The target is adenosylcobalamin/alpha-ribazole phosphatase from Halomonadaceae.

Target sequence: MSELLPRPFVFLRHGETFFNRAYLIAGSPDVPLTPLGESQARDVGIVLGQQPWSHVAVSTMFRARKTARLALPDSELNFYAGLRERHWGELEKTTIQDPMPYFETPEGGEAWADFQGRVVDSLNELLTRFECPLVVAHSGIFRVICNVTQGHPYGARIGNVAPVWCQPPGSEHEHWQLTPWQA

Starting binder sequence: KREVVVAAFERERRQMGPSPEFDAFFAEVLSSPRLLQIFYDALQSIKREEEEEEDGDDDDDDDDGE

The predicted pose of the binder on its target:
């Protein structure tokens, strides 16, 4: 359950939303992209669109769907509820904390174990079926990736529409490598 | 203020098509002075950042032009 299959993939956080710019926790509210977020998605699409992705998996949330549609207007998109952002309950619409209380269960929200479980299950389904899929989702999904590959969810905040190359352990590296993706 | 935010949401709706979840959030924003202000401030912040970049370039060119 908690172990990610050792198969490579590329992760993309959705473009800037109004709540990102305001430093607010979004979670389950379906917050739209800002005009800058739309531009970010189109810009990253210039390089992402040159890659023949075997599969493009997208969170069902509007911000992720819009990002993927703008970046990859001619690609088939496949939507996964398991890749939705963590439900932050009563913390939603409040100021982002540094660090976020990942391991606490917010009132009315998802426990970390449940969130991580559904994310890992969704990623493993993709990694079983597809070679190096593109995954378009949320910062919380990336925190799960960090936790299961690096041992903790903390670290620098992933940038909106900054693709991350997620490489499993191999002959050159004994640990997962999370690095900027370059086409 | 309100009309600027409404325009941004209506553009989004046109581009993405109908969504009850999006419409529900849109209605919540319009009924919340706090959320409305947050959206308005974000739009103005982006506009100011664009103007600052443009003004800097224009100032350099204007100095050469005089």

All structures here are computed, and the effect of each mutation is inferred from a model's assessment of the interface, with nothing measured.

The first step, R11->E in the binder's first helix, leaves predicted binding about the same. The arginine only grazes the target's E38, and the glutamate makes no steady contact at all. Reversing a charge with so little hold on the target seems to cost little, and the starting sequence remains the working design.

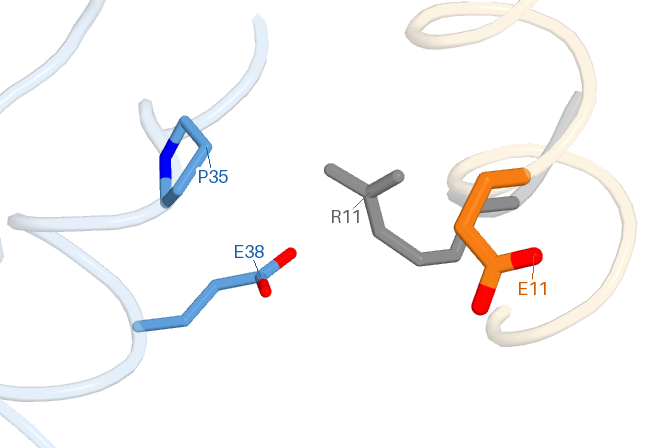
R11->E near the target's P35 and E38, with the old side chain in gray, the new one in orange and target residues in blue. These views use one predicted model apiece and draw its polar contacts as dashes; the text follows the consensus of the predictions, so the two can differ.

With F25->H, in the second helix, the binder is expected to be about as strong as before. The phenylalanine lies against the target's F19 and its loop residues P29, D30 and V31. Histidine keeps all of these but P29, while the binder's E21 comes to rest on D30. A smaller, more polar ring is apparently an adequate substitute, but the working design keeps F25.

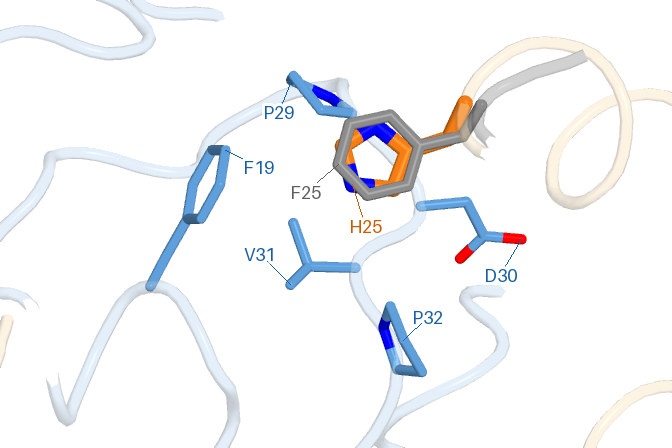
F25->H with the target's F19, P29, D30, V31 and P32.

S45->E, in the third helix, is predicted to boost binding. Serine hardly reaches the target's R21, whereas glutamate has the length and charge to form a salt bridge with it. The binder's E49 already pairs with that arginine, so the likely gain is a second acidic partner for it. The binder's E21 also settles against the target's D30. E45 joins the working design.

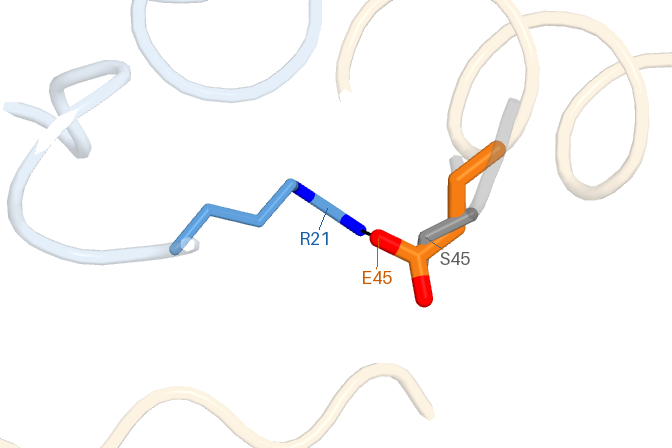
S45->E beside the target's R21.

F25->Y is predicted to bind far worse. In the working design the phenylalanine touches the target's F19, P29, D30, V31 and P32, but tyrosine loses F19 and P32. Elsewhere, the binder's E21 leaves the target's D30, and its E28 stops packing against the target's K93. Since histidine is tolerated, polarity alone is an unlikely cause. More plausibly, the hydroxyl makes the side chain too long to sit in the same place. F25 stays.

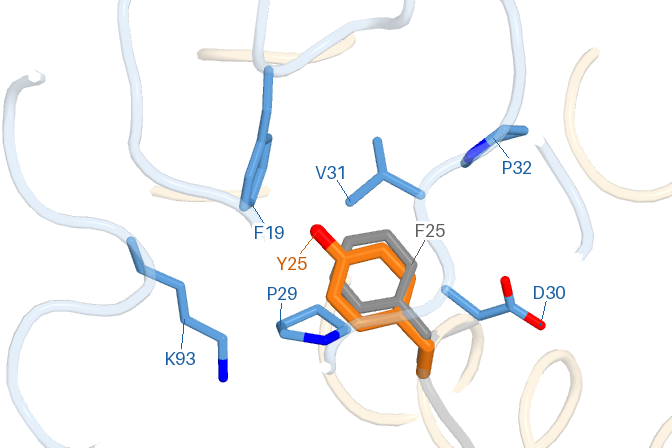
F25->Y with the target's F19, P29, D30, V31, P32 and K93.

Back in the first helix, F9->L gives what is expected to be a stronger binder. Phenylalanine packs against the target's P32, which leucine only brushes. The binder's E21 also loses its contact with the target's D30, and its F39 loses the target's F19. These contacts do not explain the improvement, but L9 is carried forward.

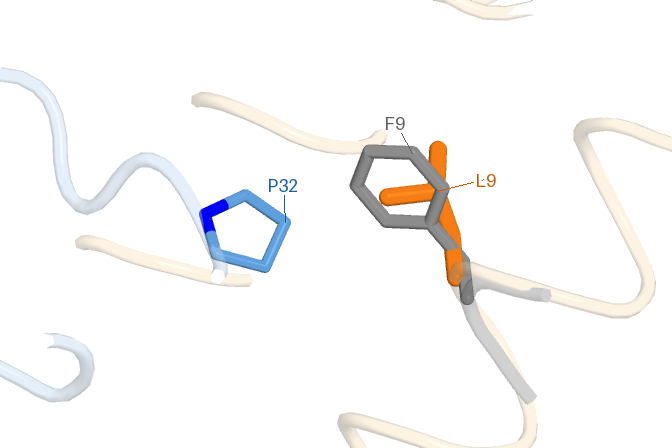
F9->L next to the target's P32.

E45->F is predicted to diminish binding. The ring can lie along the target's R21 but cannot replace the glutamate's salt bridge, and the bridge from the binder's E49 to R21 disappears too. The binder's I38 picks up the target's A22, apparently without making up the loss. Given that glutamate also outdoes serine, charge seems to matter more than bulk here, and the working design retains E45.

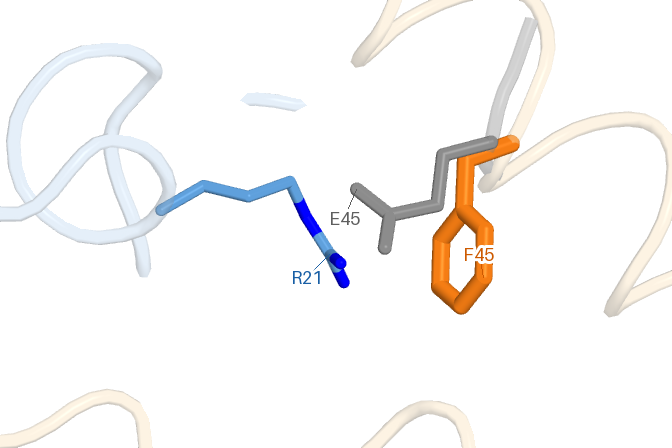
E45->F beside the target's R21.

F39->W, in the third helix, yields a much weaker predicted binder. Phenylalanine sits on the target's F18 and P32, and tryptophan keeps both while adding F19 and V31. The binder's L35, I38 and I46 gain contacts as well, but its R11 loses a salt bridge to the target's E38 and its S19 comes off the target's F62. The larger ring probably forces the helices to sit differently, so touching more of the target need not mean fitting it better. The mutation is dropped.

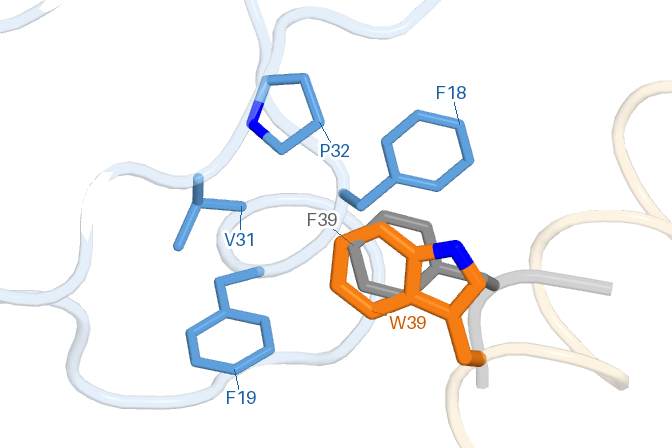
F39->W among the target's F18, F19, V31 and P32.

At the same position, F39->E is also predicted to bind far worse. The model cannot place this binder with confidence, so there are no new contacts to interpret. Putting a carboxylate where a ring covered the target's F18 and P32 would sacrifice hydrophobic packing and could bury an unpaired charge. Together with tryptophan, this suggests a site sensitive to both size and chemistry. F39 remains.

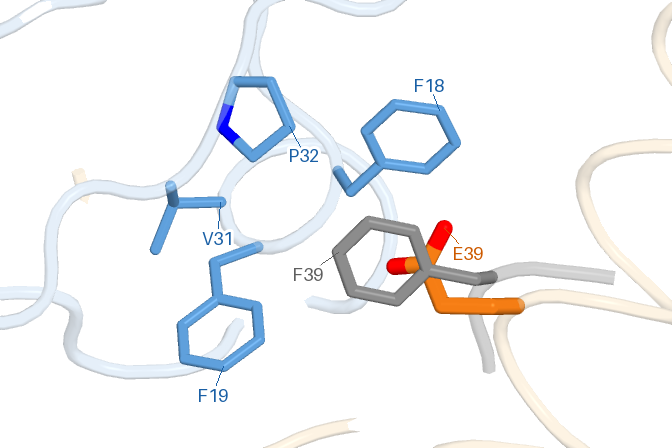
F39->E, with the variant laid onto the earlier design's pose, near the target's F18, F19, V31 and P32.

One helical turn along, A42->I is expected to make a weaker binder. Alanine rests on the target's F18, and isoleucine extends to R21 and A22 as well. The binder's E21 and F25 gain contact with the target's D30, while its S19 loses the target's F62. The helix probably approaches so closely here that a branched side chain shifts its seating, and the working design keeps the alanine.

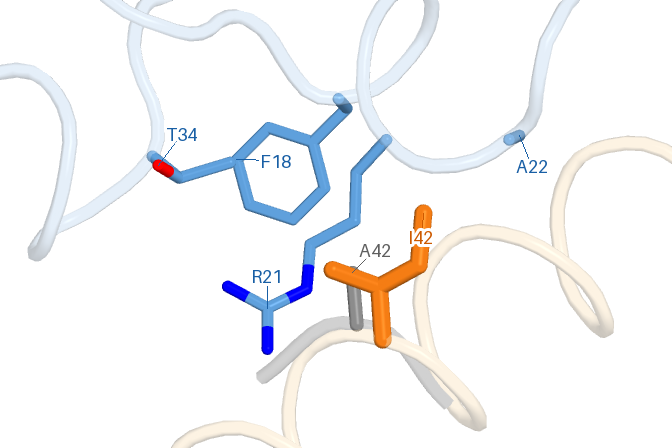
A42->I with the target's F18, R21, A22 and T34.

Predicted binding is essentially unchanged by I38->V, also in the third helix. Isoleucine lightly skims the target's F18, A22 and L24, while the shorter valine packs against A22 and L24. Either branched hydrophobic residue seems to serve at this loosely engaged position, so I38 stays.

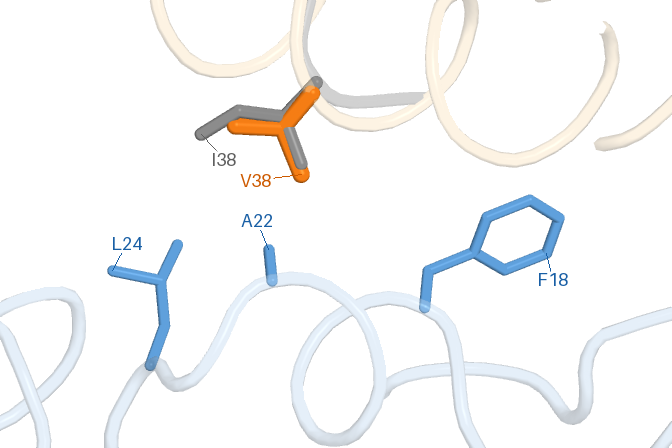
I38->V near the target's F18, A22 and L24.

The binder carrying L43->I is predicted to bind worse. Leucine, in the third helix, spans the target's F18 and P35, whereas isoleucine reaches only F18. The two side chains have the same volume, so the difference is presumably one of shape: branching nearer the backbone leaves less bulk at the tip to meet the proline. L43 is retained.

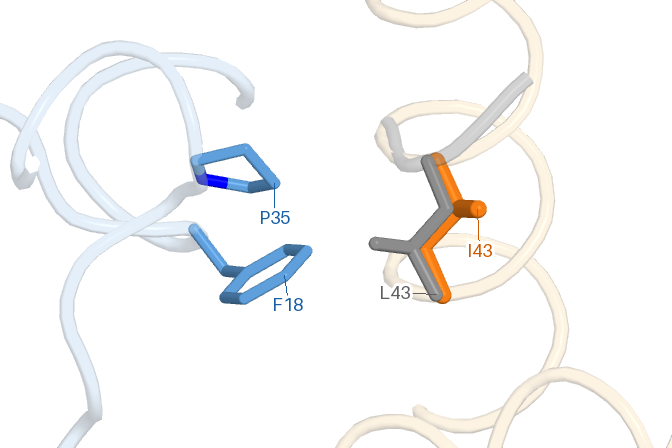
L43->I with the target's F18 and P35.

E49->N, farther down that helix, makes little difference to predicted binding. The salt bridge to the target's R21 gives way to a glancing contact, and the binder's I38 gains the target's A22. With the binder's E45 still available to pair with R21, this other acid appears dispensable. Nothing is gained, however, and the working design keeps E49.

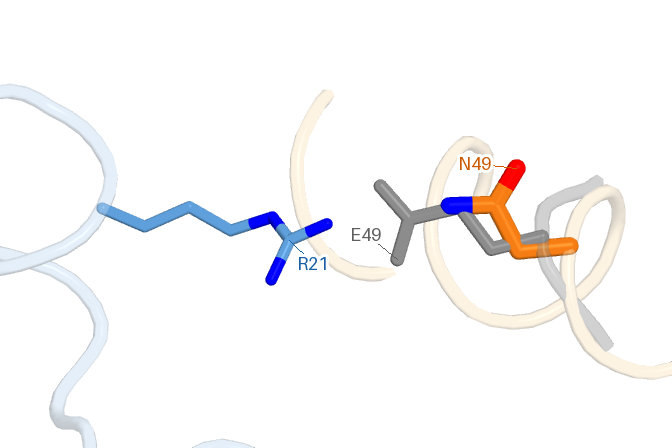
E49->N beside the target's R21.

A8->Y, in the first helix, is predicted to bind better. Alanine has no steady contact with the target. The tyrosine packs against the target's F18 and P35 and forms hydrogen bonds to its E38 and to the backbone of its L33. A close approach between like charges, the binder's R11 and the target's R42, also goes away, though that happens in unhelpful steps too. The likelier source of the gain is the tyrosine itself, which offers a ring to the hydrophobic patch and a hydroxyl to the polar groups beside it. Y8 enters the working design.

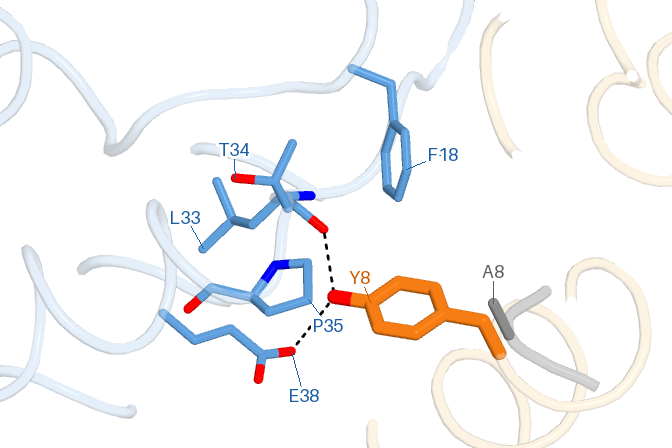
A8->Y with the target's F18, L33, T34, P35 and E38.

L43->M is predicted to diminish binding sharply. Where leucine bridges the target's F18 and P35, methionine has no steady contact, and the whole binder adopts a different pose. That rearrangement makes a local explanation uncertain. Still, both isoleucine and the longer, more flexible methionine fall short, which suggests that leucine's particular shape helps seat the third helix. L43 stays.

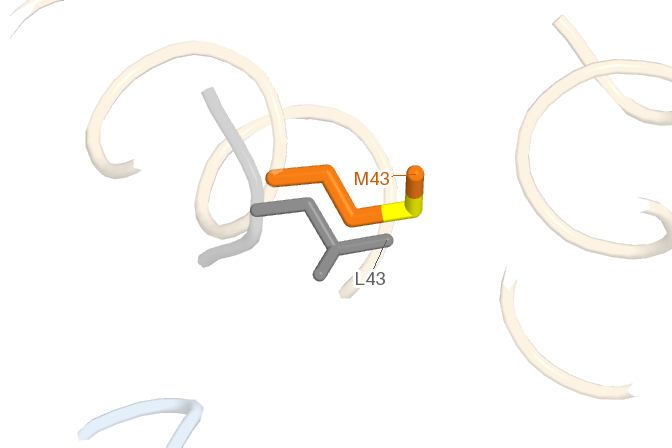
L43->M, with the old binder laid onto the new pose and no target residue close enough to be drawn.

The reversion L9->F leaves the expected strength of binding about where it is. Phenylalanine restores the packing on the target's P32 that leucine scarcely makes, while the binder's E12 loses its own contact with that proline. Leucine's earlier advantage does not reappear now that Y8 is next door, so it may depend on context and is weak grounds for a rule. The working design keeps L9.

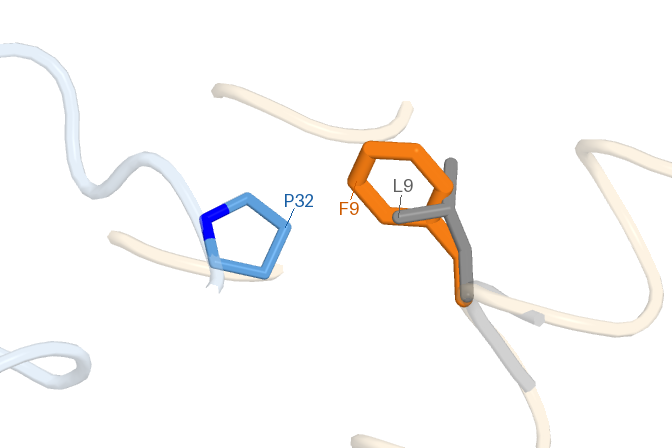
L9->F next to the target's P32.

F25->I is likewise predicted to bind about as well as the working design. Of the target's F19, P29, V31 and P32, which the phenylalanine covers, isoleucine holds only P29. Other binder residues may compensate: S19 forms a hydrogen bond to the target's D30, I38 meets its A22 and F39 regains its F19. Position 25 evidently does not need a ring, which fits the idea that tyrosine's difficulty is its extra length. The mutation is not adopted.

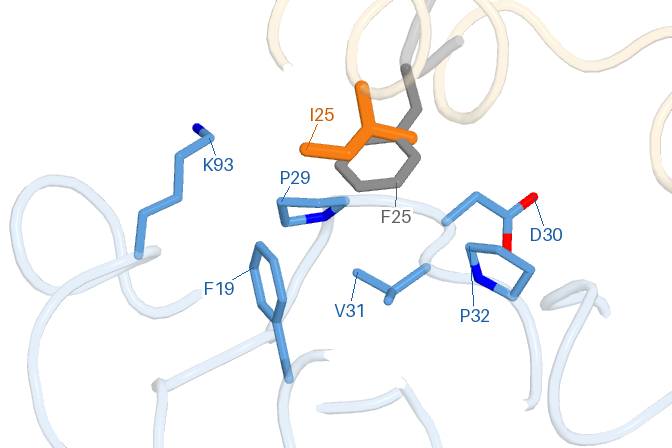
F25->I with the target's F19, P29, D30, V31, P32 and K93.

The best design overall carries A8->Y + F9->L + S45->E. It is predicted to bind far better than the starting sequence, and its interface is modelled with confidence.

Final binder sequence: KREVVVAYLERERRQMGPSPEFDAFFAEVLSSPRLLQIFYDALQEIKREEEEEEDGDDDDDDDDGE

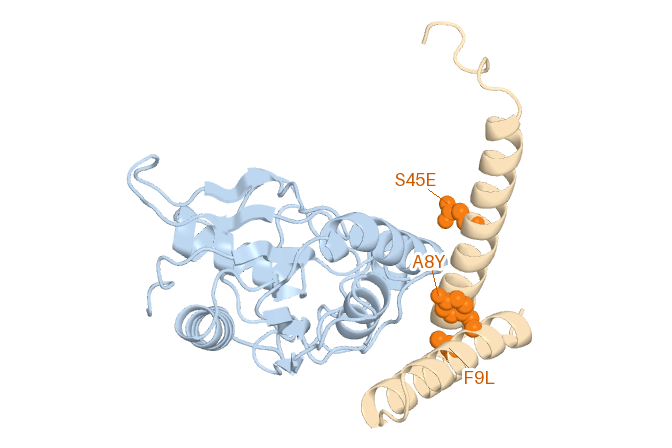
The whole final complex, with the target in pale blue, the binder in pale orange and the side chains that differ from the start as orange spheres.

For this target, the predictions favor a closely fitted hydrophobic core over its F18, P32 and P35. On the binder, that means phenylalanine at 39, leucine at 43 and a small residue such as alanine at 42. They also favor tyrosine at binder position 8, where it extends that packing and hydrogen bonds to the target's L33 backbone and E38, and glutamate at 45 to pair with the target's R21.

Around this core, the modelled binder rests M16 and F22 on the target's F62, L35 on its F19, and I46 on its R21, T34 and P35. The binder's E12 and Q15 engage the target's K66, and its E28 and R34 engage K93. These positions were never varied, so their preferences are untested. Binder positions 11, 38 and 49 accept the substitutions tried, 25 takes phenylalanine, histidine or isoleucine, and 9 takes leucine or phenylalanine once Y8 is present.

The predictions argue against tryptophan or an acid at binder position 39, isoleucine at 42, isoleucine or methionine at 43, tyrosine at 25, and trading the charge at 45 for a ring. Added bulk is favored where it reaches unused surface with matching chemistry, and disfavored where the binder already fits closely.